The starting design is an antibody Fv that sits, mainly through its heavy-chain loops, on the Halobacterial output domain-containing protein from Natrialbaceae, of which the sequence here may be one domain.

Target: MEPEPRLNATAGSSSPTSVHHDFSGSQTASLAVIETVAAVSRMDPIELPPLYDVINPDALNTLFEPHERRTDSELRIEFSYNGFDIVVREGPEVVVRLED

Starting design: VH: EVQLVESGGGLVKPGGSLKLSCAASGFPFKYYAMSWVRQTPEKRLEWVAMISFGSYYIYYPDSVKGRFTISRDNAKNTLYLQMSSLRSEDTAMYYCARILGHFLLDYWGQGTLVTVSA VL: DIQMTQSPASQSASLGESVTITCLASQTISDRLAWYQQKPGKSPQLLIYAANKLADGVPSRFSGSGSGTKFSFKISSLQAEDFVSYYCQQSYGYPLTFGGGTKLEIK

Co-folded model of the target and the binder:
């Protein structure tokens, strides 16, 4: 249905500490965060708490628009959402850190 | 102060159509999931539709699937319910509600009455 | 679908008494149970979520308990304004379902 984030590391490595999702094409950064966190949480996206409570979704989407001119260096935004540490960065990709 | 105000209810014959509106104020509407819930004359509460922030996920129970369409206009801070092929069992007070994570309905409007009878 | 069986459908009690209302789920729903109060002519208002957590501004005479399939809602020391209707709702999954309601009446 959606990208299949992995909670486990690739074969032959230690237990996974993060899940990575590349969001290119028409997926916005805010939607990529929501869909990745929903998949990791085994939750329906509609039951997640509002992303607005932790970061402005429109501002996040503007920062990672595919037609923006290059930034000076790596763009990286970090925040906590639904009990996870989230990184959104150039790639563009969402990284969800798994805890414990 | 969060406010949800429903309108558009009325009397309609079986097989007819009706469009309900819910005007939202006092919160950043575009970022919240929203729901319609109805209360029958027997006072039973029934979930009718849900729509996510951004309208990417839309859900209906089987009893209304294919007949009802939930939508939103974030520029107008308005939630809609388009009802078609109405039946007598659709007679109810229709409430607009805001979803606070985990399917919790933390704010409800005052309701708009829909009566379906010959 | 998860069926919610709420009992009793009605209950009479006097001011200052305590009452308990029960909801049974047709399958485990963990602690994902909410309770709503509905005054005549008004919409429901959230009282309790996660089985036992009070929503903001809700008096401490209201309480909830349970997990899995059996849940209880208690009002201690009934006040006049408490003689209205109450509903449980499972907040575990789609489709959302409610109990049949309990009307609390003053003796």
């Amino acid at each position: 249905m959606e990208p299949e984030p992995r909670l486990n590391a690739t074969a032959g490595s230690s237990s996974p500490t993060s899940v990575h999702h590349d969001f290119s094409g028409s997926q916005t950064a805010s939607l990529a965060v929501i869909e990745t966190v929903a998949a990791v949480s085994r939750m329906d996206p509609i039951e997640l708490p509002p992303l607005y409570d932790v970061i402005n979704p429109d501002a996040l989407n503007t920062l990672f628009e595919p037609h923006e001119r290059r930034t000076d260096s790596e763009l990286r935004i970090e925040f906590s959402y639904n009990g996870f540490d989230i990184v959104v960065r150039e790639g563009p990709e969402v990284v969800v850190r798994l805890e414990d | 102060e969060v406010q949800l105000v429903e309108s558009g209810g009325g009397l309609v014959k079986p097989g007819g159509s009706l469009k309900l509106s819910c005007a939202a104020s006092g919160f950043p509407f575009k970022y919240y999931a929203m729901s319609w819930v109805r209360q029958t004359p027997e006072k039973r509460l029934e979930w009718v539709a849900m729509i996510s922030f951004g309208s990417y996920y839309i859900y209906y129970p089987d009893s209304v699937k294919g007949r009802f369409t939930i939508s939103r206009d974030n520029a107008k801070n308005t939630l809609y319910l388009q009802m078609s092929s109405l039946r007598s069992e659709d007679t109810a007070m229709y409430y607009c509600a805001r979803i606070l994570g985990h399917f919790l309905l933390d704010y409800w409007g005052q309701g708009t009455l829909v009566t379906v009878s010959a | 679908d998860i069926q919610m069986t709420q009992s009793p459908a009605s209950q009479s009690a006097s001011l200052g008494e305590s009452v308990t209302i029960t909801c049974l789920a047709s399958q485990t729903i963990s602690d994902r149970l909410a309770w709503y109060q509905q005054k005549p002519g008004k919409s429901p208002q959230l009282l309790i979520y996660a089985a036992n957590k009070l929503a903001d501004g809700v008096p401490s005479r209201f309480s909830g308990s349970g997990s899995g399939t059996k849940f209880s809602f208690k009002i201690s020391s009934l006040q006049a304004e408490d003689f209205v209707s109450y509903y449980c709702q499972q907040s575990y999954g789609y489709p959302l379902t409610f109990g049949g309601g309990t009307k609390l009446e003053i003796k």

Residues are numbered sequentially along each chain, not by an antibody convention. Heavy-chain CDR-H1 lies over the target's P50, Y52, P57 and D58, while CDR-H2 reaches from the target's helical L31, I34 and E35 to D44, P45 and I46. CDR-H3 meets the target's M43, I46 and E47. All structures, and every gain, loss or lack of change, are computational estimates rather than measurements. Each variant is compared with the parent, the best design up to that point.

Light-chain S91G trims a CDR-L3 serine that has no stable contact with the target. Computed binding goes up, and the edit is carried forward. The glycine only grazes the target's E47, too little to explain the gain, though removing the side chain may let neighbouring loops settle.

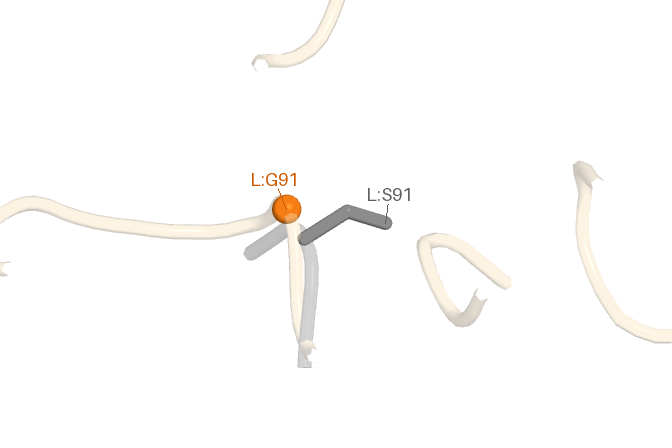
Light-chain S91G, with no target residue near enough to draw; in close-ups the old side chain is gray, the new one orange and target residues blue. In every panel, a dashed line is a polar contact in that particular model; the text goes by what most predictions agree on, which may be fewer bonds.

Heavy-chain F103Y adds a hydroxyl to the CDR-H3 ring that rests against the target's I46 and E47. The variant scores far below the parent. Tyrosine touches the same residues, so the contacts leave the drop unexplained; burying a polar group without a partner is one possible cost.

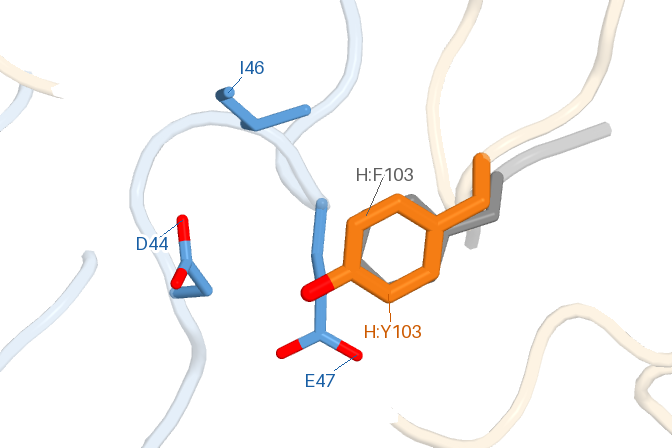
Heavy-chain F103Y with target D44, I46 and E47.

Heavy-chain S52T/Y59F alters two CDR-H2 residues that touch the target's I46, of which Y59 also lies against the target's D44 and hydrogen-bonds to it. The pair is predicted to be very harmful, and no reliable pose emerges. Threonine may crowd the isoleucine, and phenylalanine lacks the hydrogen-bonding hydroxyl, but their effects cannot be separated.

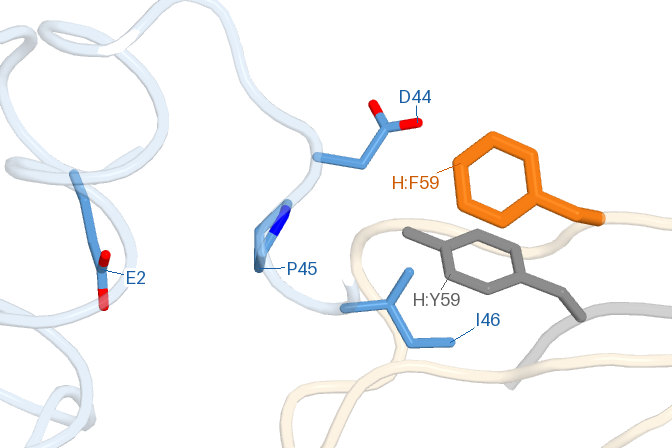
Heavy-chain Y59F with target D44, P45 and I46.

Heavy-chain S52R replaces the same small serine, next to the target's I46, with a long cation. Computed binding goes down sharply, and the antibody cannot be placed with confidence. Despite the acidic target residues nearby, this spot probably lacks room for arginine.

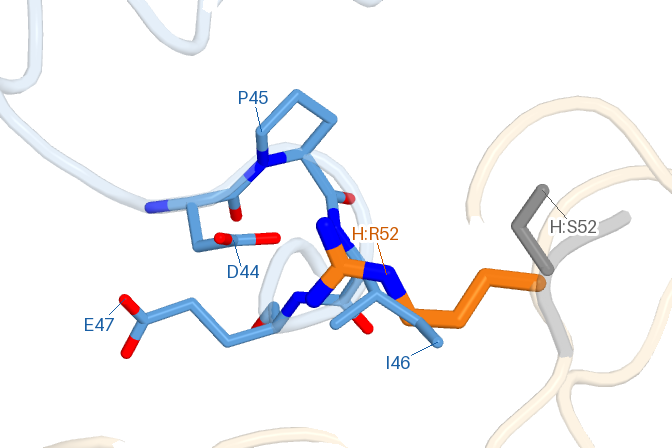
Heavy-chain S52R laid onto the parent's pose, with target D44, P45, I46 and E47.

In CDR-H1, heavy-chain Y31L exchanges a tyrosine that, in the parent, lies against the target's Y52, P57 and D58 and hydrogen-bonds to N56 and D58. This variant scores well below the parent and has no dependable pose. Leucine stays hydrophobic but offers neither a flat ring nor a hydroxyl, and the site likely uses both.

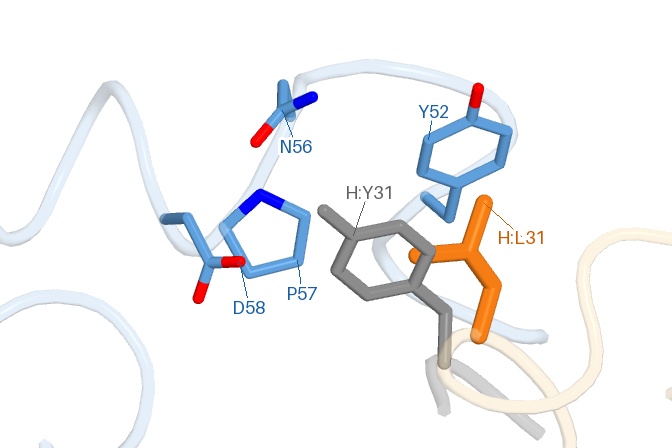
Heavy-chain Y31L laid onto the parent's pose, with target Y52, N56, P57 and D58.

Light-chain R32H changes a CDR-L1 arginine that forms a salt bridge with the target's E47 in the parent. The edit is predicted to be strongly harmful, leaving the pose uncertain. Histidine is shorter and mostly neutral, so it probably cannot sustain the ion pair.

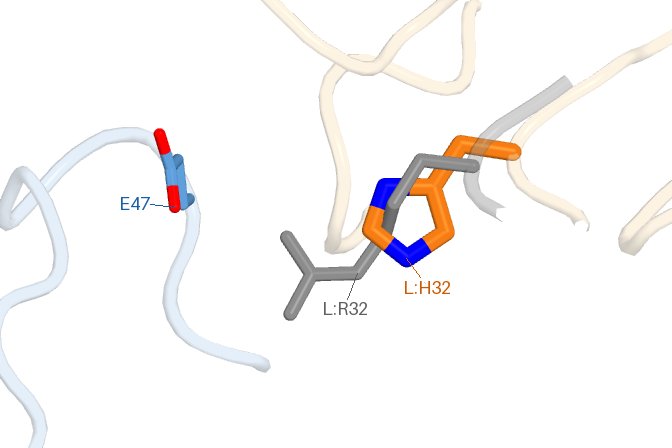
Light-chain R32H with target E47.

Light-chain G91H puts a ring where the glycine brushes the target's E47. Computed binding goes down by a wide margin. The histidine finds no lasting target contact. Heavy-chain I99 now touches the target's I46, but heavy-chain F53 leaves the target's P57 and heavy-chain Y57 loses its packing and hydrogen bond with the target's E35. Such remote changes suggest that the added bulk shifts how the antibody sits.

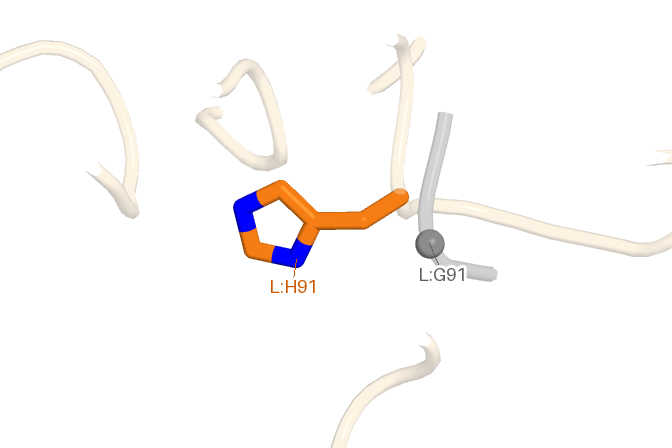
Light-chain G91H, with no target residue near enough to draw.

Heavy-chain Y59W enlarges the aromatic residue that bonds to the target's D44 and covers D44 and I46. The variant scores far below the parent. Tryptophan keeps none of these contacts steadily, presumably because its wider ring fits poorly and its donor points elsewhere.

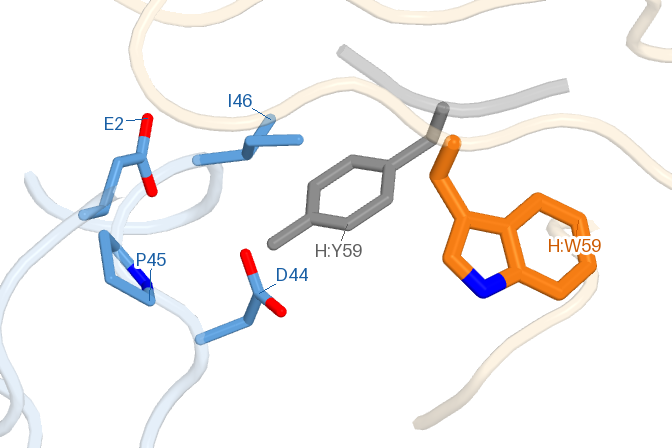
Heavy-chain Y59W with target D44, P45 and I46.

Light-chain G91L substitutes an aliphatic side chain for the glycine at the edge of the target's E47. It is predicted to be very harmful. Leucine makes no stable target contact itself. Heavy-chain I99 gains the target's I46 and light-chain Y94 bonds to the target's D44, while heavy-chain F53, L100 and H102 lose the target's P57, P50 and M43, respectively. With glycine ahead of serine, and both histidine and leucine far behind glycine, size seems to govern this position.

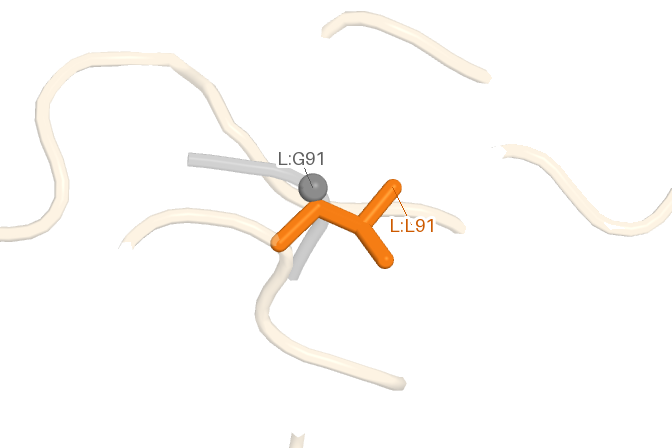
Light-chain G91L, with no target residue near enough to draw.

Heavy-chain Y31M sets a flexible side chain in place of the tyrosine that engages the target's Y52, N56, P57 and D58. Computed binding goes down steeply, with no trustworthy pose. As with leucine, hydrophobicity alone appears unable to replace the ring and its hydrogen bonds.

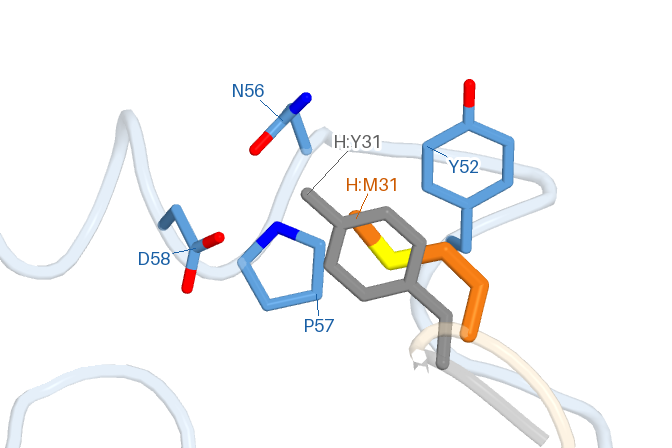
Heavy-chain Y31M laid onto the parent's pose, with target Y52, N56, P57 and D58.

Heavy-chain F53W widens a CDR-H2 ring that spans the target's I34 and P57. The variant scores below the parent. Tryptophan keeps I34 but gives up P57, which suggests that the smaller ring better fits between these hydrophobic residues.

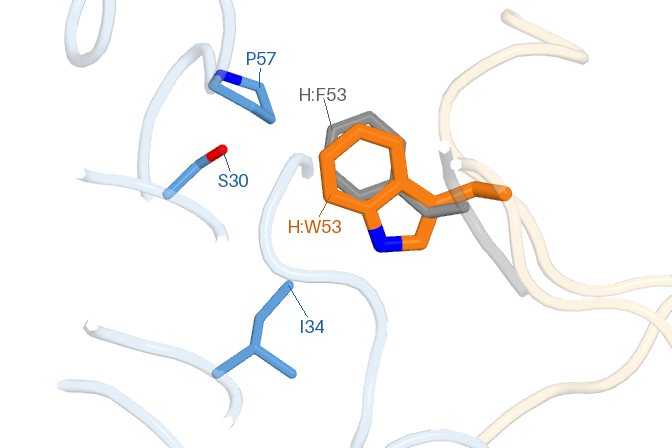
Heavy-chain F53W with target S30, I34 and P57.

Heavy-chain Y57G removes a CDR-H2 side chain that rests on the target's E35 and P45 and hydrogen-bonds to E35. The predicted harm is large, and the pose becomes unreliable. Glycine can neither cover the proline nor reach the glutamate, and it may also loosen the loop.

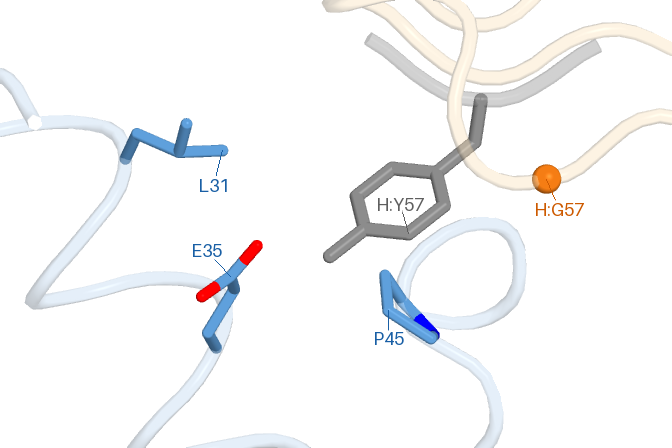
Heavy-chain Y57G with target L31, E35 and P45.

Heavy-chain S52V/Y57L places aliphatic residues at the serine touching the target's I46 and the tyrosine engaging the target's E35 and P45. Computed binding goes down heavily, and no well-defined pose results. Valine may be too bulky, and leucine cannot hydrogen-bond to the glutamate; either or both could be responsible.

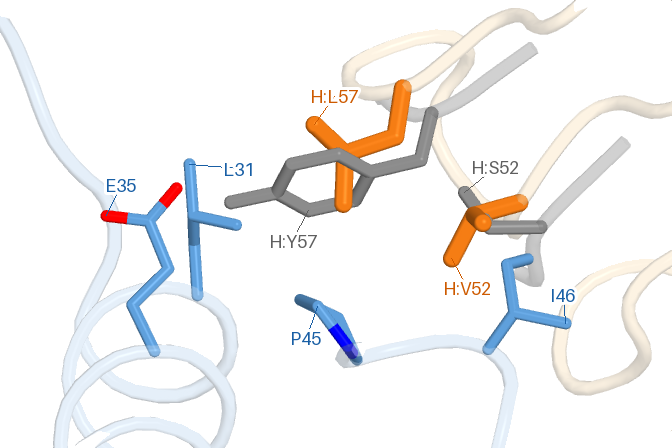
Heavy-chain S52V/Y57L with target L31, E35, P45 and I46.

Heavy-chain L100M/light-chain Y94S changes a CDR-H3 leucine resting on the target's P50 and a CDR-L3 tyrosine without a stable target contact. The variant scores above the parent, and both edits are carried forward. Methionine stays on P50, the serine has no steady partner, and heavy-chain Y32 gains a hydrogen bond to the target's D53. A more pliable side chain or reduced light-chain bulk might permit that bond, but neither edit can be credited alone.

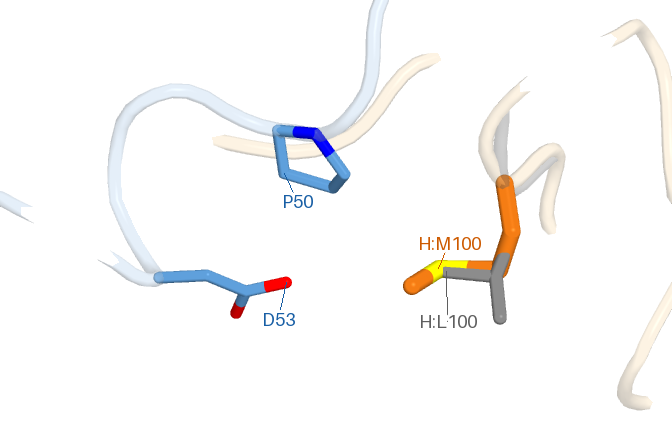
Heavy-chain L100M with target P50 and D53.

Heavy-chain A33I enlarges a CDR-H1 alanine that touches the target's I46. The edit is predicted to be severely harmful, and the placement is uncertain. Several heavy-chain residues already surround this isoleucine, so a branched side chain probably overfills the pocket.

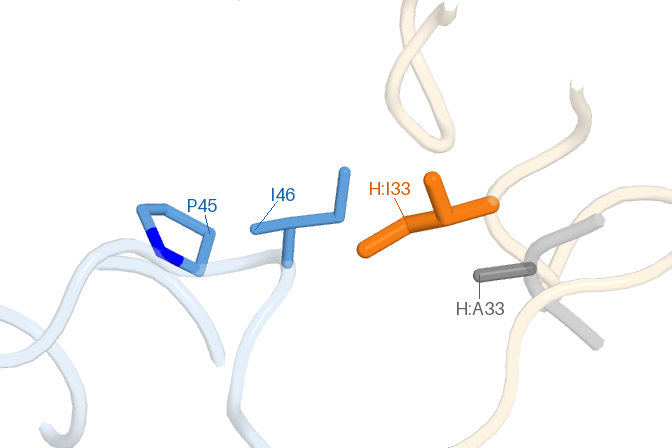
Heavy-chain A33I with target P45 and I46.

Heavy-chain G101T adds a side chain to a CDR-H3 glycine that only skims the target's E47, L48 and P49. Computed binding goes up, and the edit is kept. Threonine sits against the target's P49, and neighbouring heavy-chain H102 gains a further hydrogen bond to the target's E47. The new residue plausibly fills a gap and steadies the loop.

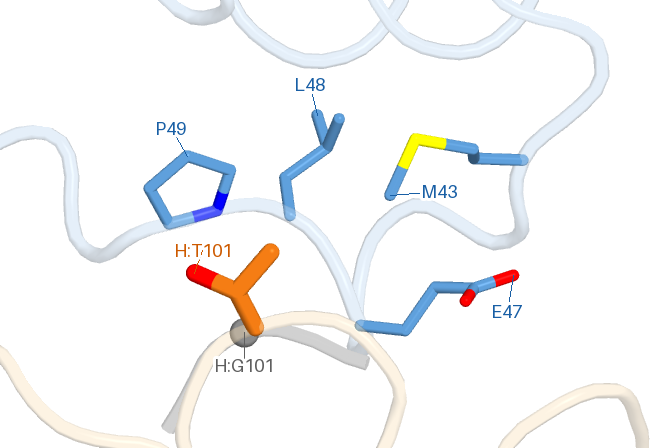
Heavy-chain G101T with target M43, E47, L48 and P49.

The best design combines heavy-chain L100M/G101T with light-chain S91G/Y94S. It scores far above the start, and its interface is predicted with confidence.

Final design: VH: EVQLVESGGGLVKPGGSLKLSCAASGFPFKYYAMSWVRQTPEKRLEWVAMISFGSYYIYYPDSVKGRFTISRDNAKNTLYLQMSSLRSEDTAMYYCARIMTHFLLDYWGQGTLVTVSA VL: DIQMTQSPASQSASLGESVTITCLASQTISDRLAWYQQKPGKSPQLLIYAANKLADGVPSRFSGSGSGTKFSFKISSLQAEDFVSYYCQQGYGSPLTFGGGTKLEIK

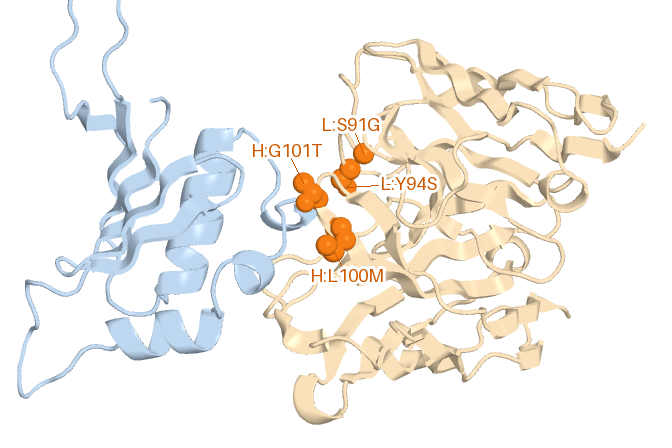
The final complex, with the target pale blue, the binder pale orange and side chains that differ from the start as orange spheres.

The predictions favor a close-fitting pocket around the target's I46, with small residues at heavy-chain 33 and 52 and phenylalanine at heavy-chain 103. They favor tyrosines at heavy-chain 31, 57 and 59, where rings pack while hydroxyls can reach the target's D58, E35 and D44, respectively. Phenylalanine at heavy-chain 53 suits the target's I34 and P57, and arginine at light-chain 32 suits the target's E47. The target's P49 and P50 accommodate threonine at heavy-chain 101 and methionine at heavy-chain 100, the latter supported only together with light-chain Y94S. Glycine is preferred at light-chain 91. The predictions argue against bulk at that position or around the target's I46, against enlarging the contacting rings, and against giving up the side chains that pair with the target's acidic residues.